A phenylalanine, the only aromatic residue in the site, sits among arginines, aspartates and small side chains on a helical face of nitrogen regulatory protein P-II. That face is the target for a nanobody. Structures and outcomes here all come from computed predictions of the interface, with no affinity measured.

Target sequence: MKLVTAVLPPHRVPDVMRALQSFGVRGVTVTEVQGYTPKRVRVEIYRGAEYRVDLSPRLRLDVLTLDFDAADLVRVIRAAGARGTGGGVVWVTPVEEVVRIRTRERGPDAV

Starting nanobody: DVQLQASGGGSVQAGGSLRLSCVASQNVSGFLLIGWYRQVPGSQRERVALIIDDRPSYAGSVEGRFTISRDNAKNSIYLQMNNLKPEDSAVYYCRAFDGDDYWGQGTQVTVSS

Co-folded model of the target and the binder:
């Protein structure tokens, strides 16, 4: 099994989610995160003072998938994410074991 | 608005071959996902073969037996199905997706033992 993870600007996530649904993924976990991008340090003014804003909100998507499908999911996410503005990154992590909590099904059957 | 017309289904014995065709009413070469899904009565539609970002993708159950291709000049998408098994019997649908979904009408494939 593999875990496919993407970190995207929030405004790109609806389109990526529709593409994942079209591909046939069974579930996506979404996590709110903050991203640091050194080339995009912003200065904001609040009550007459300047502040550096080094972090921007991002969404992390996690998809458990079969090893066979992982490369194709990366392509789906990249292609859907690239249709708008903003950056993003997708990566793949091997997963040693997957267990469905309710049924105790393991590996491919757990997803 | 995109209209899709699927054809090429039929009956064949196990080990046989069929070629499905899907003609689009306009060019779909820039679409995110184009390809084929199938459905057995009582089940959800499942992915068979797609072109994702200009590269083919196959479900594990059909890898090495099925080949997806397209002819952009004819706005057509093809599925060559070789070494067919009874488990491949289903209604086959073509789909184009580019933020919006467009589905063809199904074509029945029946594989007998």

Residues are numbered sequentially along each chain, without an antibody scheme. Each round makes replacements in the reference, the best nanobody so far, and compares the variant with it. Replacements are kept only when they yield a new reference.

Round 1. The binder's S57, in CDR2, hydrogen-bonds to target D72 and rests against it. Is the S57E variant predicted to bind worse than the reference?

Result: Yes, far worse. No reliable binding arrangement emerges. A longer, negative side chain beside D72 probably brings repulsion and crowding where serine offered a compact hydrogen bond.

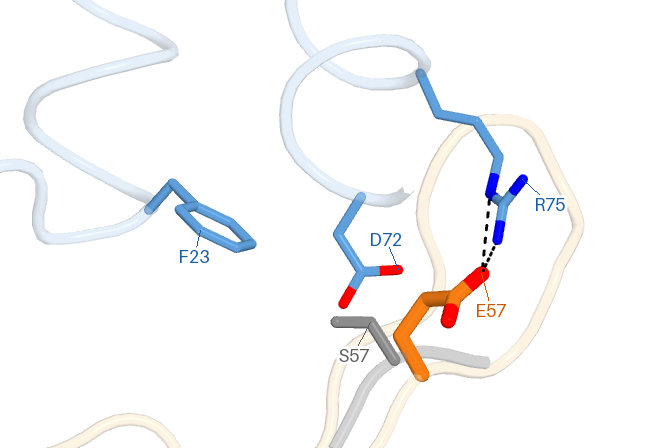
S57E near target F23, D72 and R75, with the old side chain gray, the new one orange and target residues blue. In every panel, a dashed line is a polar contact in that particular model; the text follows the consensus of the predictions, so the two can differ.

Round 2. The binder's L32, in CDR1, lies against target A19, A79 and A80, while G99, in CDR3, grazes target R18. Does L32V+G99N do anything to predicted binding?

Result: Yes, it strengthens it, and this becomes the reference. V32 trades A19 for V76, and N99 skims D15 and R18. The binder's I52 and D53 gain packing, although several hydrogen bonds elsewhere disappear. The smaller valine may let the nanobody settle closer to that helix, but neither replacement can be credited alone.

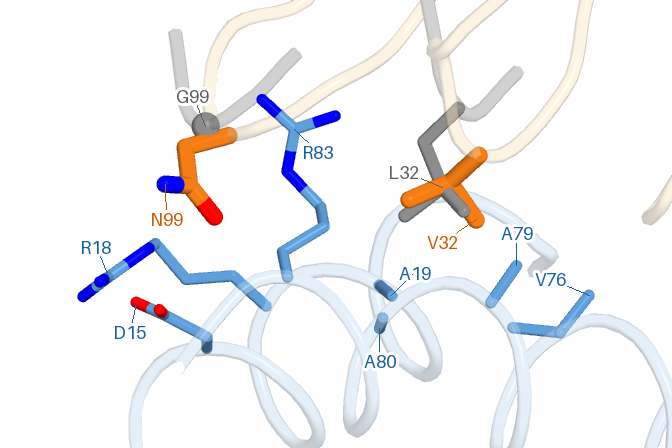
L32V+G99N with target D15, R18, A19, V76, A79, A80 and R83.

Round 3. The binder's R55, in CDR2, leans on target R75, putting like charges close together. Would you estimate that R55T improves, impairs or maintains binding?

Result: Likely maintains. T55 still touches R75 without the opposing charge. Relief from repulsion may be offset by a smaller contact surface.

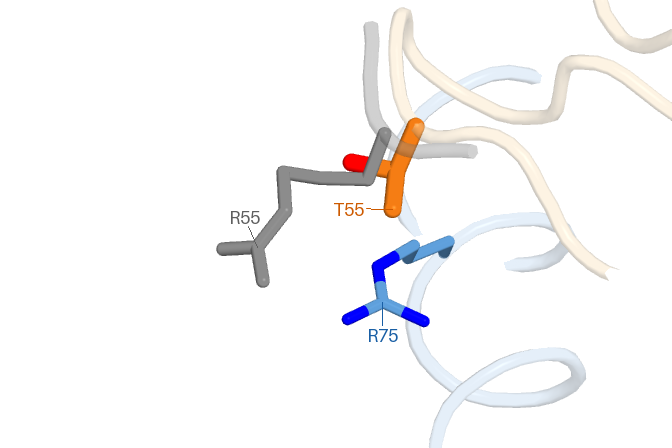
R55T beside target R75.

Round 4. In CDR2, the binder's D53 forms a salt bridge with target R78 and nestles against R75, R78 and A79. Nearby, S57 hydrogen-bonds to target D72. Is D53N+S57D expected to bind worse than the reference?

Result: Yes, much worse, and the model cannot place the nanobody with confidence. The pair removes a charge that complements R78 and adds one that could repel D72. Either might be responsible.

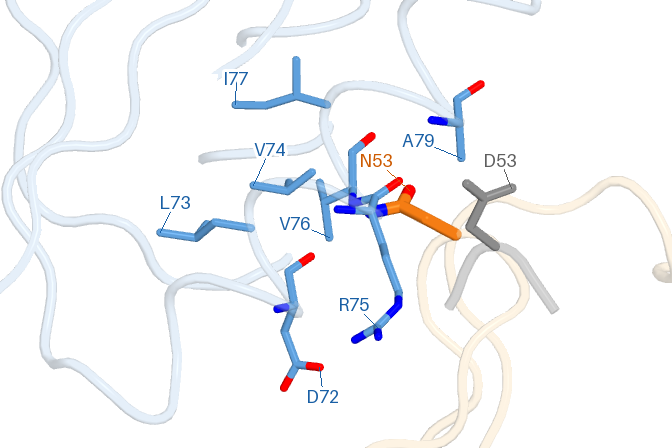
D53N, with the variant laid onto the earlier design's pose, near target D72, R75, V76 and A79.

Round 5. Now the binder's D53, the partner of target R78, is replaced alone. Does D53N change predicted binding at all?

Result: Yes, it weakens it greatly. N53 holds no steady contact with the target, and the binder's V32 and I52 lose touch with target V76 and D72, respectively. Asparagine is close to aspartate in size but uncharged, so the salt bridge appears to anchor this loop. This replacement could by itself account for round 4.

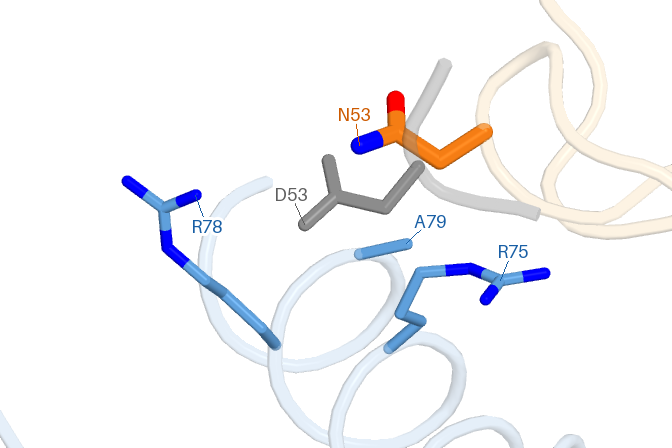
D53N with target R75, R78 and A79.

Round 6. The binder's I52, in CDR2, fits among target F23, D72, R75 and V76. Its F97, in CDR3, covers target R18, A19 and S22. Is I52L+F97I likely to improve, impair or maintain binding?

Result: Likely impairs. L52 loses R75, I97 retains only S22, and the binder's D53 loses some packing. Both positions remain hydrophobic, which suggests that shape matters, though their effects cannot be separated.

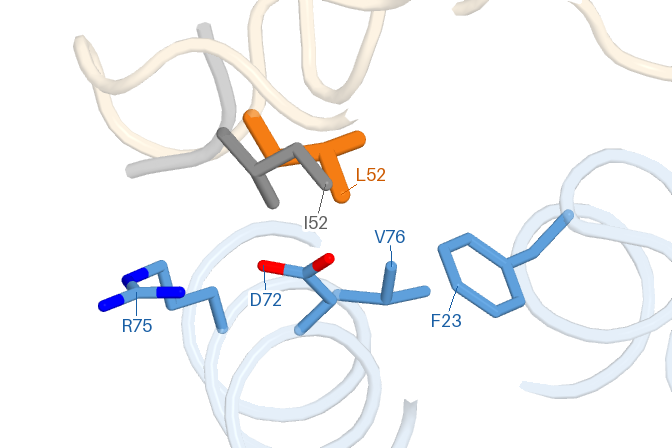
I52L with target F23, D72, R75 and V76.

Round 7. The binder's D98, in CDR3, makes a salt bridge with target R83. Is the D98Q variant predicted to be a poorer binder than the reference?

Result: No, they are comparable. Q98 only brushes R83, but the binder's N99 picks up a hydrogen bond to it. That may compensate, making this salt bridge easier to spare than the one to R78.

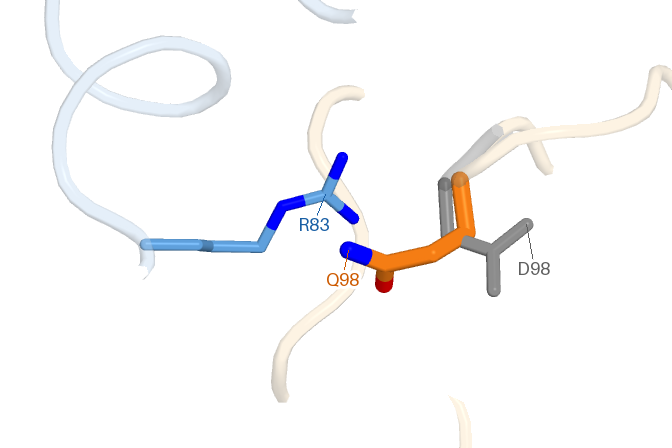
D98Q beside target R83.

Round 8. In CDR1, the backbone of the binder's G30 hydrogen-bonds to target R83, and V32 sits on target V76, A79 and A80. Does G30Q+V32D have any effect on modelled binding?

Result: Yes, it weakens it sharply, leaving no dependable model of the complex. Burying aspartate on a nonpolar patch is a plausible cause, since the charge would shed water without gaining a partner. Losing glycine's flexibility could also contribute.

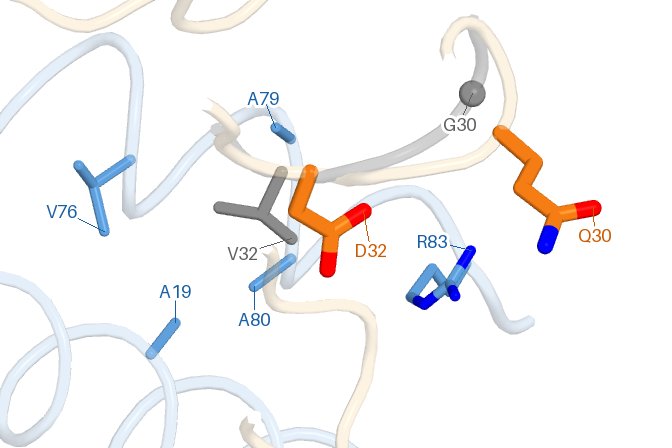
G30Q+V32D with target A19, V76, A79, A80 and R83.

Round 9. The binder's S57 hydrogen-bonds to target D72, while N99 lightly touches target D15 and R18. Would you expect S57R+N99H to improve, impair or maintain binding?

Result: Likely impairs, by a wide margin. R57 forms a salt bridge with D72 and a hydrogen bond to the backbone of target F68, but also approaches the positive R75. H99 lies against target R83. Repulsion or bulk at 57 may outweigh the new bonds, although histidine could share the blame.

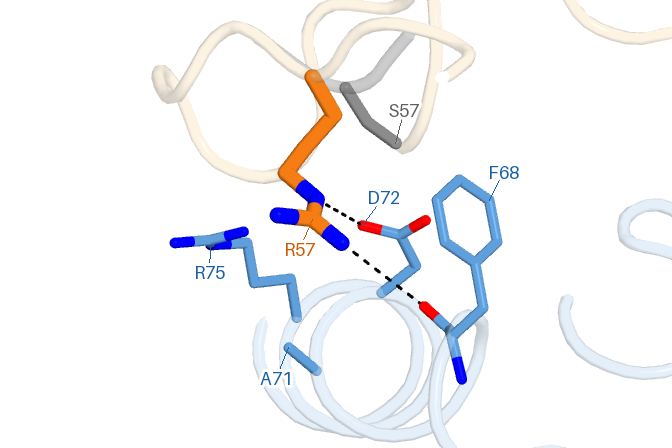
S57R with target F68, A71, D72 and R75.

Round 10. The binder's D101, in CDR3, makes only glancing contact with target S22. Is D101L predicted to bind worse than the reference?

Result: Yes, far worse. L101 hardly touches S22 either, so local contacts do not explain the drop. Elsewhere, the binder's V32 loses target V76 and its D53 loses packing against target R78. Aspartate may help hold CDR3 in a shape that seats the whole nanobody.

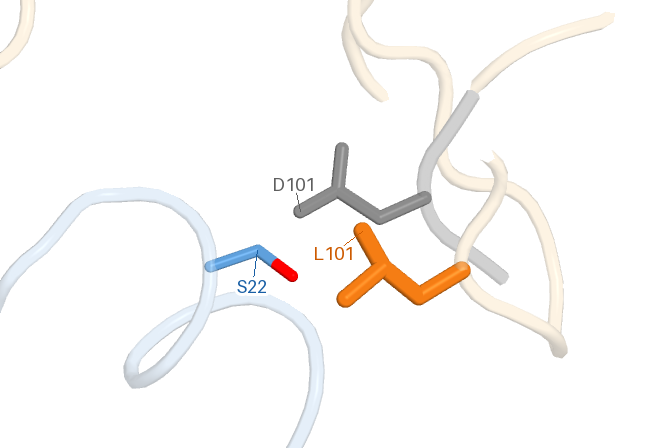
D101L near target S22.

Round 11. The binder's R55 still rests against the like-charged target R75. Does R55Y do anything to computed binding?

Result: Yes, it strengthens it, and the variant becomes the reference. Y55 keeps the contact without the repulsion. Since uncharged threonine gave no gain, the broad ring may matter too: aromatic faces pair well with arginine.

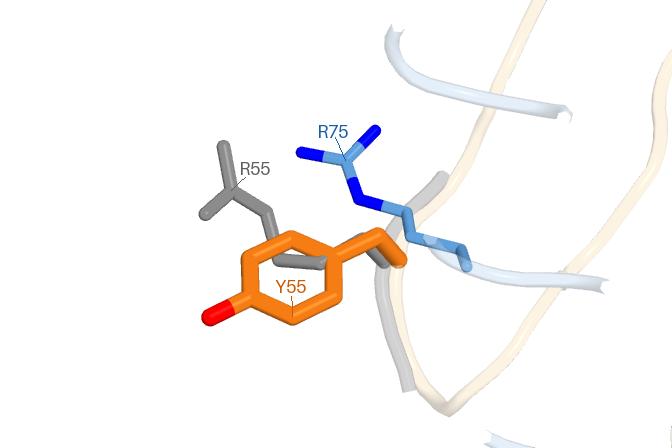
R55Y beside target R75.

Round 12. The binder's L50, in CDR2, grazes target F23. Its R95, in CDR3, presses against target S22, hydrogen-bonding to both side chain and backbone. Is L50P+R95E likely to improve, impair or maintain binding?

Result: Likely impairs. P50 meets F23 more fully, but E95 keeps only the side-chain bond to S22, and the binder's V32 and D53 lose packing. Glutamate cannot donate a hydrogen bond to a backbone carbonyl, and proline may distort the strand, so either could be costly.

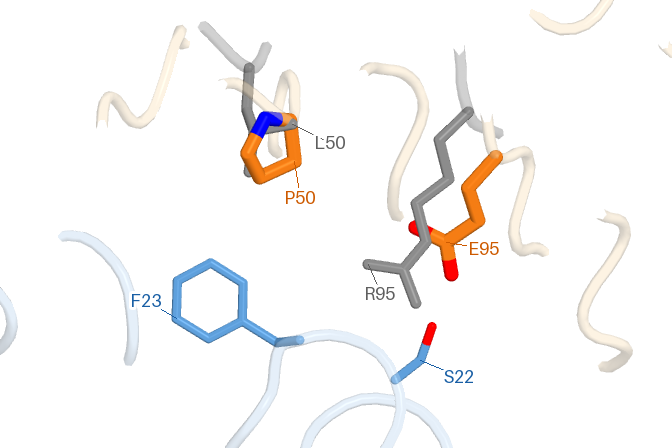
L50P+R95E with target S22 and F23.

Round 13. The binder's L33, in CDR1, only just reaches target F23. Is the L33F variant expected to bind worse than the reference?

Result: No, it is better, and becomes the reference. F33 lies against both S22 and F23, probably filling space that leucine left open. The binder's N99 and D101 gain hydrogen bonds to target R18 and S22, respectively, while its D98 gives up the salt bridge to R83.

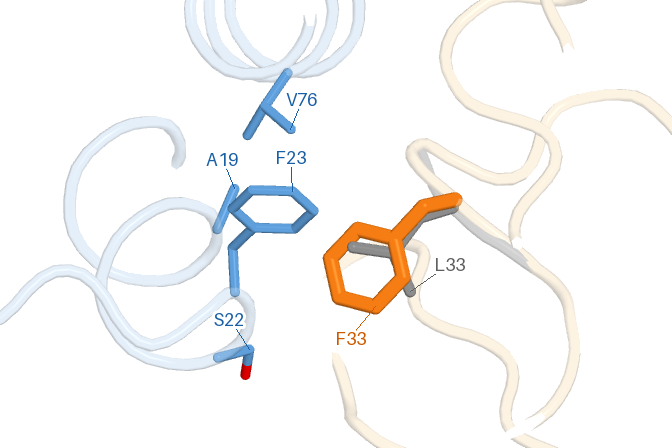
L33F with target A19, S22, F23 and V76.

Round 14. The binder's Y55 lies along target R75. Does Y55T alter predicted binding at all?

Result: Not really, it is neutral, so Y55 stays. T55 also contacts R75. Threonine has now matched both arginine and tyrosine in different backgrounds, so any advantage of the ring may be small or depend on its surroundings.

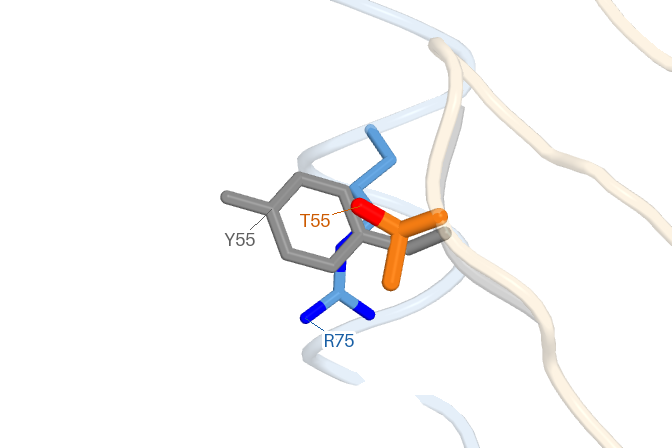
Y55T beside target R75.

Round 15. The binder's V32 touches target V76, A79 and A80, and its F97 spans target R18, A19 and S22. Would you estimate that V32I+F97Y improves, impairs or maintains binding?

Result: Likely maintains. I32 keeps valine's partners, while Y97 loses R18 but hydrogen-bonds to the backbone of A19. The binder's D98 regains its salt bridge, and N99 and D101 lose the bonds gained in round 13. These conservative changes appear to trade contacts evenly.

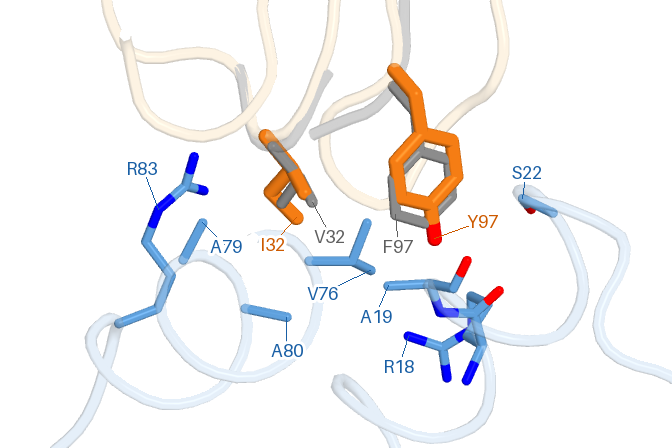
V32I+F97Y with target R18, A19, S22, V76, A79, A80 and R83.

Round 16. The binder's L50 now sits snugly against target F23. Is L50R predicted to bind worse than the reference?

Result: Yes, much worse. R50 still touches F23 and adds a salt bridge to target D72, but the binder's V32 and D53 both lose target A79. The long, charged side chain may disturb the surrounding fit by more than its salt bridge repays.

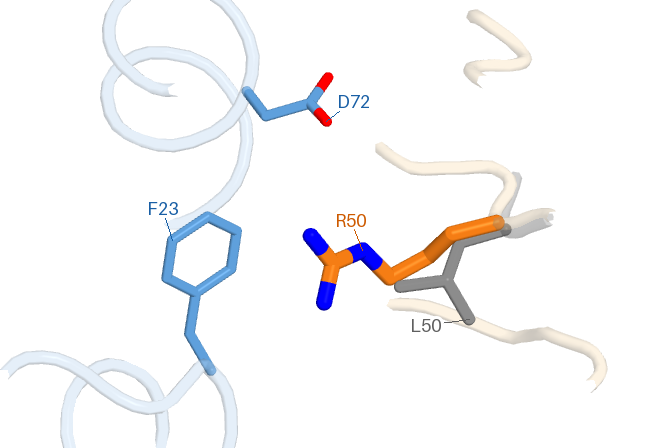
L50R with target F23 and D72.

Round 17. The binder's V32 occupies the patch of target V76, A79 and A80, and its D53 pairs with target R78. Does V32W+D53S do anything to modelled binding?

Result: Yes, it weakens it severely. W32 spreads to D15, A19 and R83 but loses V76, while S53 merely skims R75, R78 and A79. Given round 5, the lost salt bridge could suffice, leaving tryptophan's own effect uncertain.

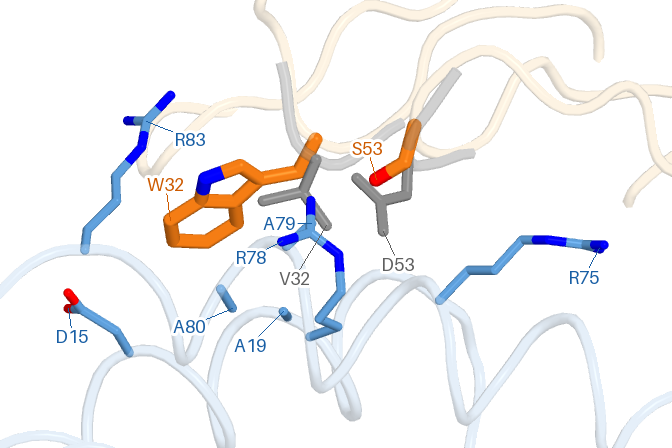
V32W+D53S with target D15, A19, R75, R78, A79, A80 and R83.

Round 18. The binder's G30 hydrogen-bonds to target R83 through its backbone. Is G30S likely to improve, impair or maintain binding?

Result: Likely maintains. S30 makes the same bond, which needs no side chain, and a small one apparently fits.

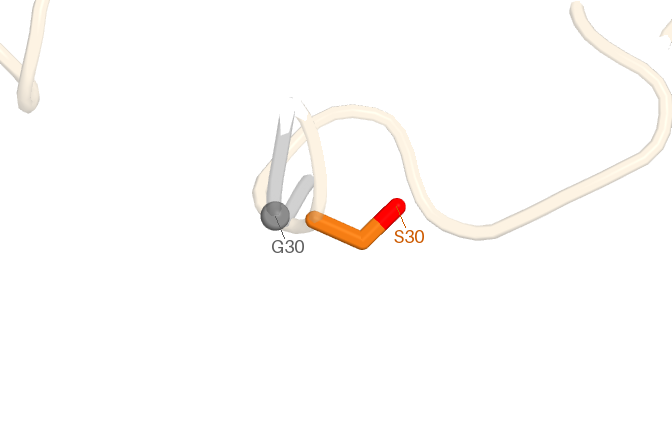
G30S, with no target residue close enough to be drawn.

The best design is the reference from round 13. It carries L32V+L33F+R55Y+G99N and is predicted to bind far better than the start, with a confidently modelled interface.

Final nanobody: DVQLQASGGGSVQAGGSLRLSCVASQNVSGFVFIGWYRQVPGSQRERVALIIDDYPSYAGSVEGRFTISRDNAKNSIYLQMNNLKPEDSAVYYCRAFDNDDYWGQGTQVTVSS

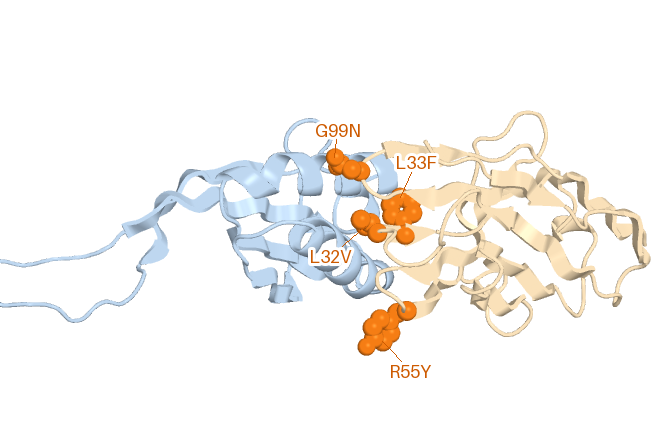
The final complex, with the target pale blue, the binder pale orange and side chains that differ from the start as orange spheres.

The predictions favor a close hydrophobic fit around target F23 and the V76, A79 and A80 patch. On the binder, that means valine or isoleucine at 32, phenylalanine at 33, leucine at 50 and isoleucine at 52, plus an aromatic ring at 97 over target A19 and S22. The evidence for 32, 52 and 97 comes only from paired replacements.

Among the binder's polar positions, they favor aspartate at 53 for target R78, a small serine at 57 for target D72, and keeping R95 and D101 near target S22. Tyrosine suits 55 beside target R75, with threonine comparable. N99 hydrogen-bonds to target D15 and R18 in the final model, while positions 30 and 98 tolerate modest changes.

They disfavor removing the charge at 53, placing leucine at 101, and introducing charge at 50, 57 or probably 32. Even a new salt bridge to target D72 comes with much weaker predicted binding, so an added contact is best judged by how well the rest of the interface still fits.